The target, a YbaB/EbfC family nucleoid-associated protein from Mycobacteriales: MLAEVDEQREQLRAAAQELNSATVEVTSTDRLVRVVVNARGMLTDLHIDPLALRRHRADQLATLIRNLVERADGELTSRRNQLVTAIVQDQGPHLRDLD

The starting binder, a nanobody numbered sequentially along its chain: EVQLVESGGGLVQPGGSLRLSCAASGRITSDDPMAWYRQAPGKGRELVAGIGGGGSTNYADSVKGRFTISRDNAKNTLYLQMNSLRPEDTAVYYCVALRPEPPGARPETIRLQDYWGQGTLVTVSS

Folding the sequences together gives this model.
Amino acid sequence: MLAEVDEQREQLRAAAQELNSATVEVTSTDRLVRVVVNARGMLTDLHIDPLALRRHRADQLATLIRNLVERADGELTSRRNQLVTAIVQDQGPHLRDLD
Amino acid sequence: EVQLVESGGGLVQPGGSLRLSCAASGRITSDDPMAWYRQAPGKGRELVAGIGGGGSTNYADSVKGRFTISRDNAKNTLYLQMNSLRPEDTAVYYCVALRPEPPGARPETIRLQDYWGQGTLVTVSS
């Protein structure tokens, strides 16, 4: 029982650490724009198909890119928050004792 | 191909309630993240509420306690229950989903396809 709890706790922490090094790639609905965002919320790659430049005004394309970045960052943040919540709820005061 | 169709928008007085629905077609599963975004006149799109694979939820601060996101996996339908509506909730509400893509050359990269519905208008006015 205690060994199983400790194993689960370590698995959750390992998963949280993996998310800290992960990136998220989101492709737009029309597949003409693709962004990659890292765990710090930084845009690390951007691809714009030339057809997107013909389909969109500059301001529309800028809004699309900003939205994709927000979606990518939001998904990684959401996954990290789910793991943090699981660790806190399972461990409560115990986590505060792990100095 | 995934399609998202919103319904349930309309005109309502302040303090009223509406329930938005989003019918998803195609290969949407209970594990796929879904959310509601809104765009008020003259503003950008903002997240209202999200629901992740395992059922976890998150909300914008401006709607906490008033809005509830839920999902009926048997009907492949996402809901937004909106209570205590205010004029500032007036917006086009969009259903969105992120679908996993096959892994690429970089195993640490989570690859997702974004999908957006056409939106449903909610107007809160006396």
């Amino acid at each position: 029982m205690l060994a199983e709890v400790d194993e689960q706790r370590e698995q959750l922490r390992a998963a949280a650490q993996e998310l800290n090094s992960a990136t998220v790639e989101v492709t737009s609905t029309d597949r003409l724009v693709r962004v990659v965002v890292n765990a710090r919320g930084m845009l690390t790659d951007l691809h714009i198909d030339p057809l997107a430049l013909r389909r969109h005004r500059a301001d529309q394309l800028a809004t699309l890119i900003r939205n994709l970045v927000e979606r990518a960052d939001g998904e990684l943040t959401s996954r990290r928050n789910q793991l943090v919540t699981a660790i806190v709820q399972d461990q409560g005061p115990h986590l505060r004792d792990l100095d | 191909e995934v399609q998202l169709v919103e319904s349930g928008g309309g005109l309502v007085q302040p303090g009223g309630s509406l329930r938005l629905s989003c019918a998803a077609s195609g290969r949407i599963t209970s594990d796929d993240p879904m959310a509601w975004y809104r765009q008020a006149p003259g503003k950008g799109r903002e997240l209202v509420a999200g629901i992740g694979g395992g059922g976890s939820t998150n909300y914008a601060d401006s709607v906490k306690g008033r809005f509830t996101i839920s999902r009926d996996n048997a009907k492949n339908t996402l809901y937004l229950q909106m209570n205590s509506l205010r004029p500032e909730d007036t917006a086009v509400y969009y259903c969105v989903a992120l679908r996993p893509e096959p892994p690429g050359a970089r195993p640490e990269t989570i690859r997702l396809q974004d999908y957006w519905g056409q939106g449903t208008l909610v107007t809160v006015s006396s």

The site is a target strand and a neighboring helix. The binder's CDR3 runs alongside the strand, pairing backbone to backbone with target T23, E25 and T27, while several binder side chains gather around R71 and E75 on the target helix. All structures and binding effects here are computed, not measured. Each variant is made from, and compared with, the best design so far, called the reference.

The first variant is L98G/Q113Y. Binder L98 rests against target R71, while Q113 hydrogen-bonds to target R31 and the backbone of T27 and S28. Modeling suggests that the pair greatly loosens binding. No reliable pose emerges, so lost leucine packing and a poorly fitting tyrosine are only possible causes.

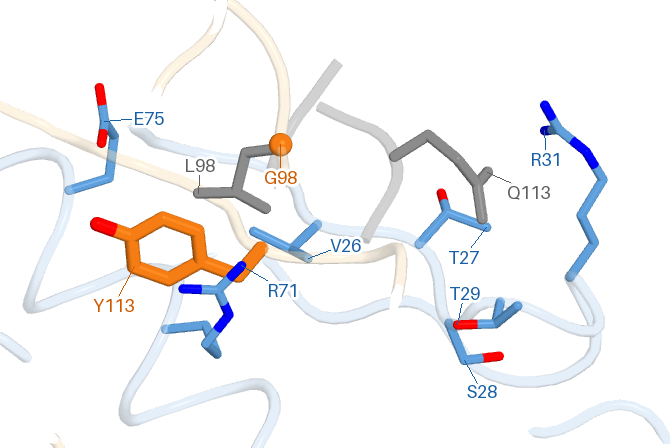
L98G/Q113Y overlaid on the reference pose near target T27, R31 and R71, with old side chains gray, new ones orange and target residues blue. Only one of the repeated predictions is pictured each time, with dashes for its possible hydrogen bonds; the text follows the consensus of the predictions, so the two can differ.

In A97E/T109Q/L112V, A97 only grazes target R71, T109 hydrogen-bonds to target T23, and L112 lies against target V24, V26 and E75. The combination appears to impair predicted binding severely. The model cannot place the binder with confidence. Valine may be too short for that hydrophobic patch, although either other substitution could be responsible.

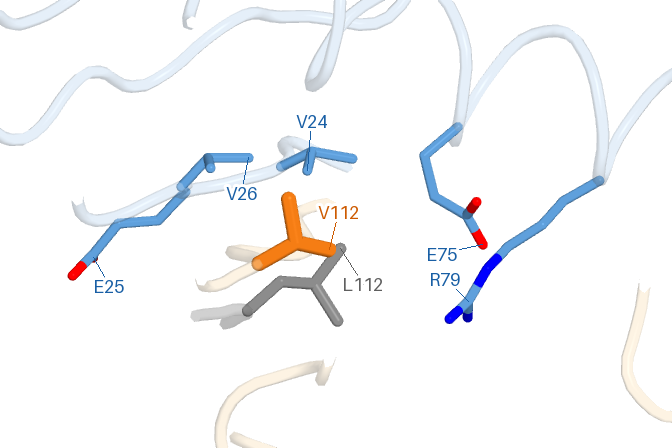
L112V overlaid on the reference pose beside target V24, V26 and E75.

G52Q/I110T/R111T replaces a glycine with no stable contact, an isoleucine touching target V24 and R79, and an arginine salt-bridged to target E25. Under these substitutions, computed affinity falls sharply. No dependable complex results, perhaps because threonine supplies neither the nonpolar bulk of isoleucine nor the charge of arginine.

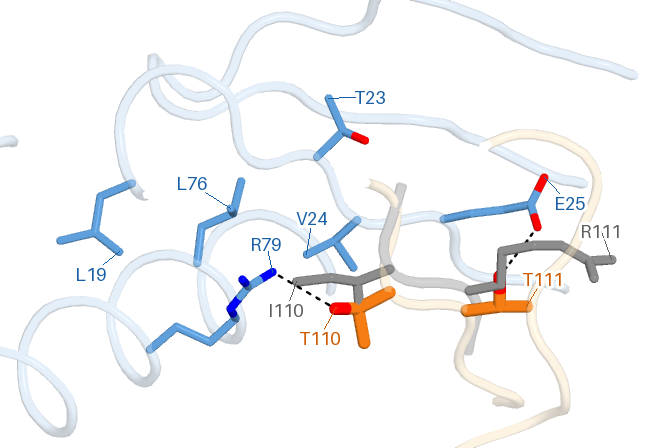
I110T/R111T with target V24, E25 and R79.

V96L/Y115F alters V96, which leans on target R71, and Y115, which just brushes target T29. In predicted binding, this variant is on par with the reference, and it is not kept. Both new side chains repeat the old contacts, as suits conservative changes. Hydrogen bonds appear elsewhere, including one from binder Y37 to target R71, without evident benefit.

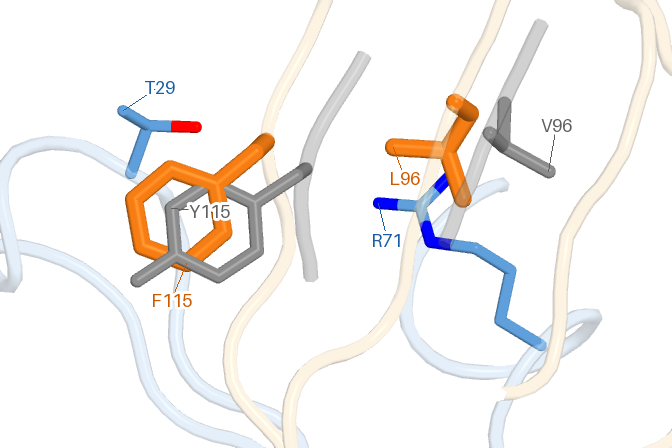
V96L/Y115F with target T29 and R71.

S56K changes a CDR2 serine that has no lasting contact with the target. The calculation suggests that this alone makes binding much looser. It yields no trustworthy pose, and the serine's contacts do not explain why. A position that looks idle is not necessarily free to vary.

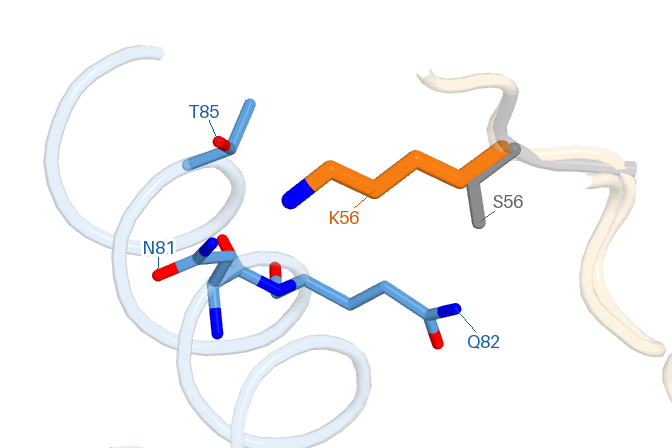
S56K overlaid on the reference pose near target N81, Q82 and T85.

D114F replaces an aspartate that forms a salt bridge with target R71, touches target L68 and bonds through its backbone to target T27 and T29. It appears to weaken modeled binding greatly, leaving the binder's placement uncertain. A bulky, uncharged ring cannot reproduce the salt bridge and may also crowd the end of the paired strand.

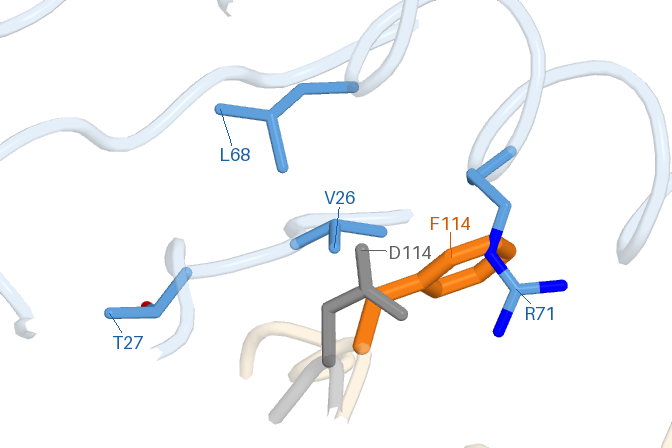
D114F overlaid on the reference pose beside target T27, L68 and R71.

E108N acts at the other end of that strand, where binder E108 holds target T23 only through its backbone. Under E108N, predicted affinity moves upward, and this variant becomes the reference. N108 keeps the backbone bond, hydrogen-bonds to the side chain and backbone of target S21, and nestles against target A22. Binder R106 also gains contact with target V36 and a salt bridge to target D45. The shorter, neutral amide probably suits this helix end because it can donate hydrogen bonds, which a carboxylate cannot.

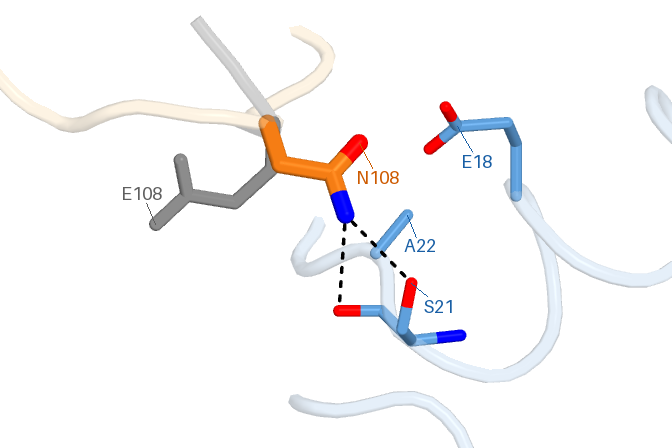
E108N with target E18, S21 and A22.

G52T/D114K changes G52, now skimming target S78, and the aspartate paired with target R71. As a binder, the variant is expected to be far inferior to the reference. No convincing pose is found. Lysine would put a positive charge beside the target arginine, a plausible penalty, though the threonine's share is unknown.

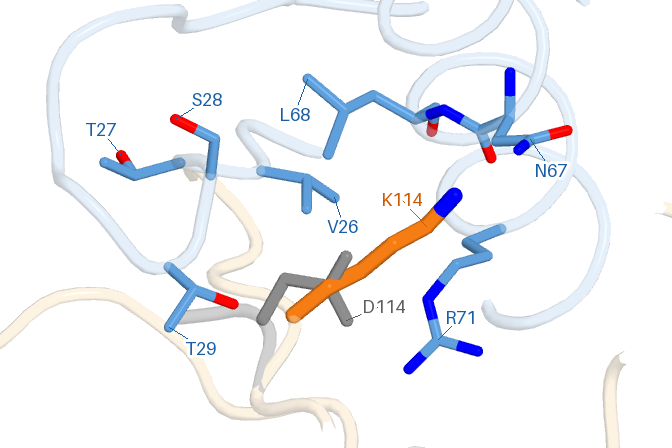
D114K overlaid on the reference pose near target T27, L68 and R71.

In P33S/E101L, the CDR1 proline sits against target E75 and the CDR3 glutamate forms a salt bridge with target R31. The modeled complex suggests tighter binding, and both substitutions join the reference. S33 now hydrogen-bonds to target E75, while L101 loses the bridge and scarcely reaches target T27. A hydroxyl may be a better partner for a carboxylate than a proline ring is, but neither substitution is tested alone.

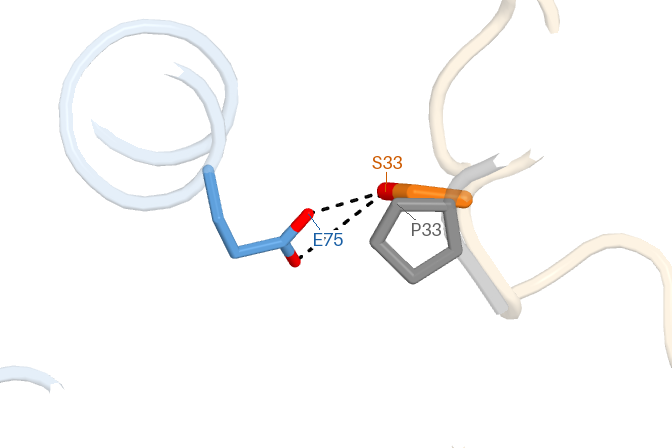
P33S with target E75.

G52S/A105L/Q113L involves G52, marginally touching target S78 and Q82, A105, which has no regular partner, and Q113, hydrogen-bonded to target T27, S28 and R31. The set appears to impair predicted binding. S52 gains a hydrogen bond to target Q82, and L105 stays unengaged. L113 still lies against target T27 and R31 but lacks the glutamine's hydrogen bonds, and binder D114 loses its packing against target R71. These losses plausibly outweigh the gain.

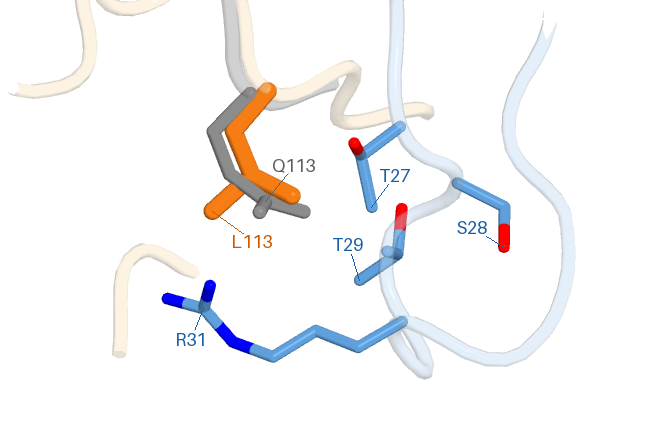
Q113L with target T27, S28 and R31.

S56G/L112I changes S56, which now hydrogen-bonds to target Q82, and L112, which contacts target V26 and E75. Under this pair, computed affinity drops steeply. I112 keeps the leucine's contacts and strand pairing, but G56 lets go of the target, and the backbone of binder A97 loses a hydrogen bond to target R71. The missing bonds may matter, as may isoleucine's branching close to the backbone, yet the contacts hardly explain so large a drop.

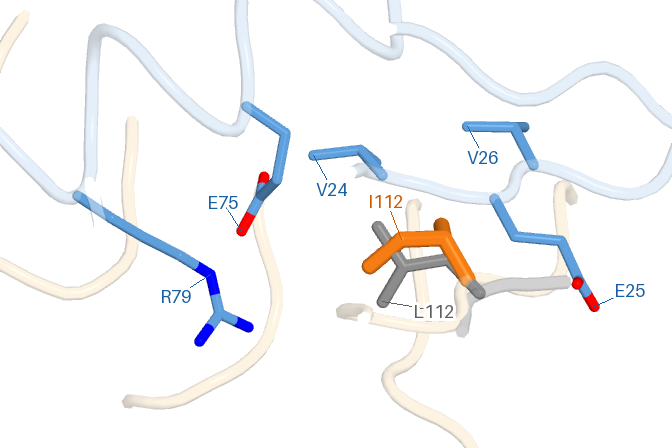
L112I with target E25, V26 and E75.

L98P replaces only the leucine resting on target R71. For binding the target, it is predicted to leave the nanobody far behind the reference. The model settles on no clear pose. Proline removes a backbone NH and restricts the chain, so it may distort the base of CDR3 as well as sacrifice the leucine's packing.

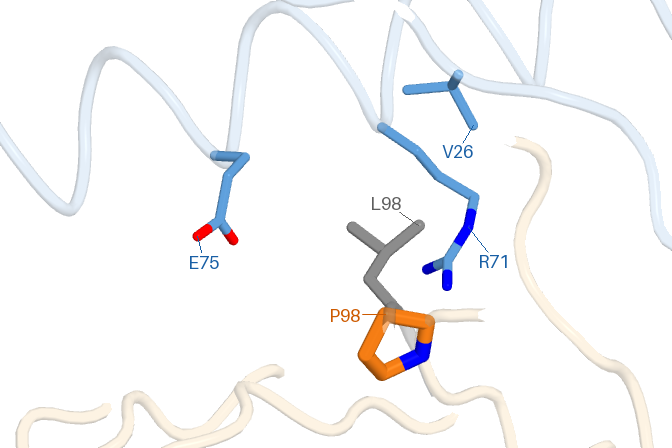
L98P overlaid on the reference pose near target V26, R71 and E75.

Q113V/D114L exchanges neighboring polar residues, one hydrogen-bonded to target R31 and the other salt-bridged to target R71. Modeling points to much looser binding, with no secure arrangement of the two chains. Nonpolar side chains probably leave both target arginines short of partners, consistent with the earlier variants at these positions.

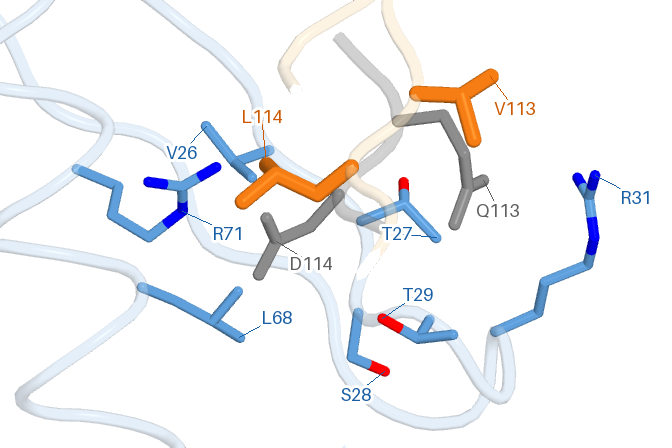
Q113V/D114L overlaid on the reference pose beside target T27, R31 and R71.

In S56N/V96D/L101S, S56 bonds to target Q82, V96 leans on target R71, and L101 grazes target T27. The combination appears to improve modeled binding and becomes the reference. N56 touches and hydrogen-bonds to target S78, while S101 has no stable contact. D96 forms a salt bridge with target R71, as binder D114 gives up its bridge and packing there and A97 its backbone bond. Framework residues Y37 and L47 gain contacts with target N67 and E70, respectively. Aspartate may meet the arginine more favorably from position 96, but the credit belongs to the whole set.

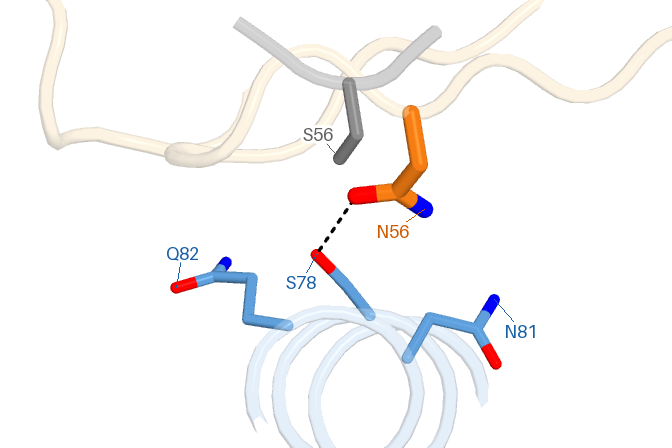
S56N with target S78, N81 and Q82.

G53R/R106Y changes G53, which lightly brushes target S78 and Q82, and R106, which touches target V36 and forms salt bridges with target E25 and D45. Under this pair, predicted affinity moves downward. R53 reaches target R79, Q82 and D99, but Y106 holds nothing steadily, and binder N56 loses its packing against target S78. Repulsion from target R79 and the lost salt bridges are both likely costs.

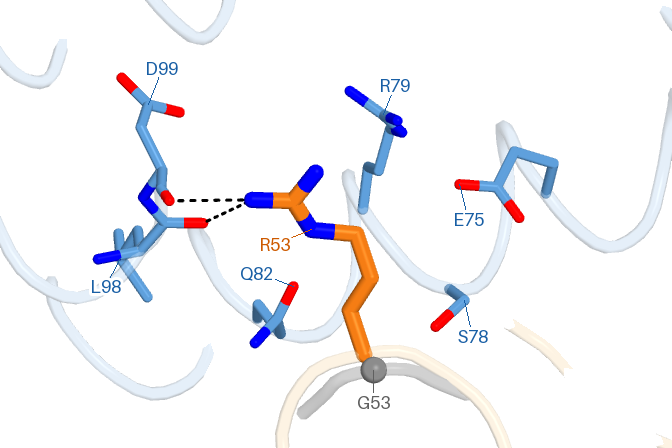
G53R with target S78, R79, Q82 and D99.

L98Q/Q113L replaces the leucine lying against target R71 and the glutamine hydrogen-bonded to target T27, S28 and R31. In terms of predicted binding, the pair makes the nanobody far inferior to the reference. The pose is too uncertain to show new contacts. A polar amide at 98 may pack less well than leucine, while leucine at 113 has no side-chain hydrogen bonds to offer.

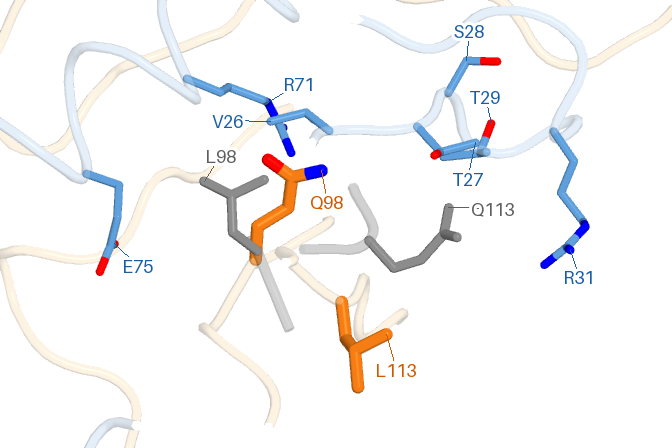
L98Q/Q113L with target T27, S28, R31 and R71.

G54I replaces a CDR2 glycine in faint contact with target Q82. The modeled complex suggests that it loosens binding. I54 settles against that glutamine, and contacts appear elsewhere, including a salt bridge from binder E1 to target R31. However, binder L47 and N56 lose their packing against target E70 and S78. The branched side chain may reshape a loop that relies on glycine's flexibility.

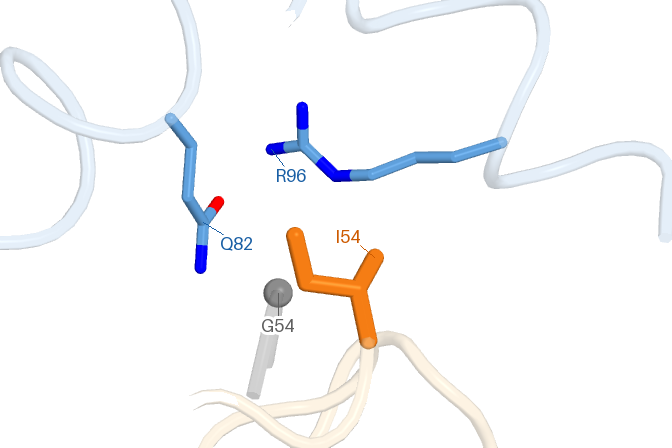
G54I with target Q82 and R96.

A97E/N108F/I110Y alters A97 at the fringe of target R71, N108, hydrogen-bonded to target E18 and S21, and I110, lying against target V24 and R79. It appears to damage predicted binding severely, and no credible pose remains. Phenylalanine cannot make the amide's hydrogen bonds, and tyrosine may be too large for the isoleucine's place, though A97E could also contribute.

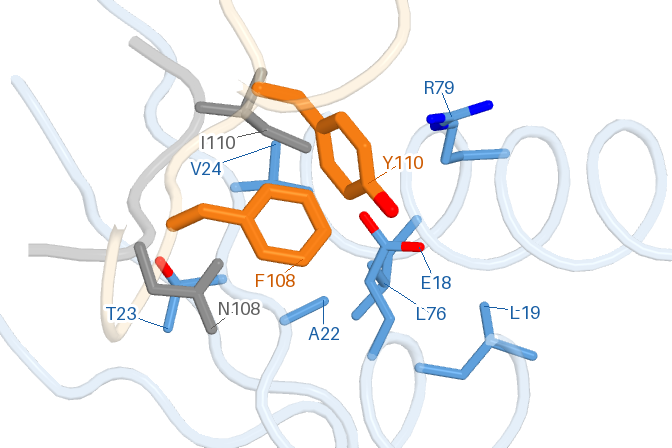
N108F/I110Y with target E18, A22, V24 and R79.

The best design overall carries P33S/S56N/V96D/E101S/E108N and is predicted to bind far better than the start. Its sequence is: EVQLVESGGGLVQPGGSLRLSCAASGRITSDDSMAWYRQAPGKGRELVAGIGGGGNTNYADSVKGRFTISRDNAKNTLYLQMNSLRPEDTAVYYCDALRPSPPGARPNTIRLQDYWGQGTLVTVSS

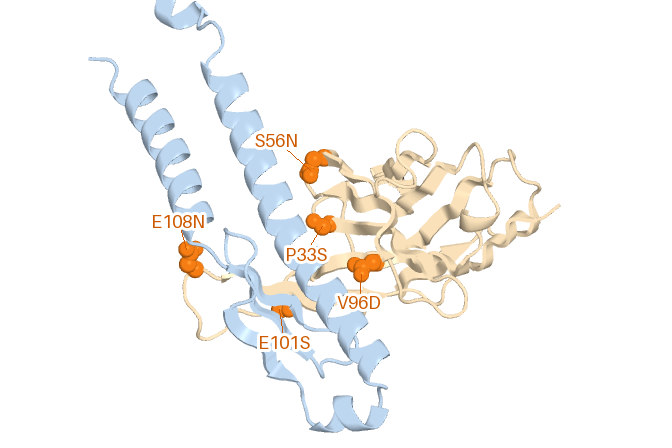
The whole final complex, with the target pale blue, the binder pale orange and the side chains that differ from the start as orange spheres.

Against this target, the predictions favor a CDR3 whose residues 108 to 114 pair with the target strand from T23 to T27. They prefer asparagine at 108 for hydrogen bonds around target S21, the only gain traced to a single substitution. Along the strand they favor aliphatic I110 and L112 against target V24 and V26, R106 and R111 facing the acidic patch of target E25 and D45, and a hydrogen-bonding glutamine at 113 beside target R31. On the helix, target R71 is best served by leucine packing from 98 and a nearby aspartate, supplied by D96 in the final design with D114 still in place. Small polar side chains at 33 and 56 appear to suit target E75 and S78, though each arrives with other substitutions. The salt bridge from position 101 seems dispensable.

The predictions argue against proline at 98, phenylalanine at 114, lysine at 56 and isoleucine at 54, each unfavorable on its own. With less certainty, because the substitutions come in groups, they also discourage enlarging binder G52 or G53, placing glutamate at 97, reshaping I110 or L112, and removing the polar groups of Q113 or D114. In these models, a new contact is a poor trade when it costs the packing and hydrogen bonds that hold CDR3 along the target strand.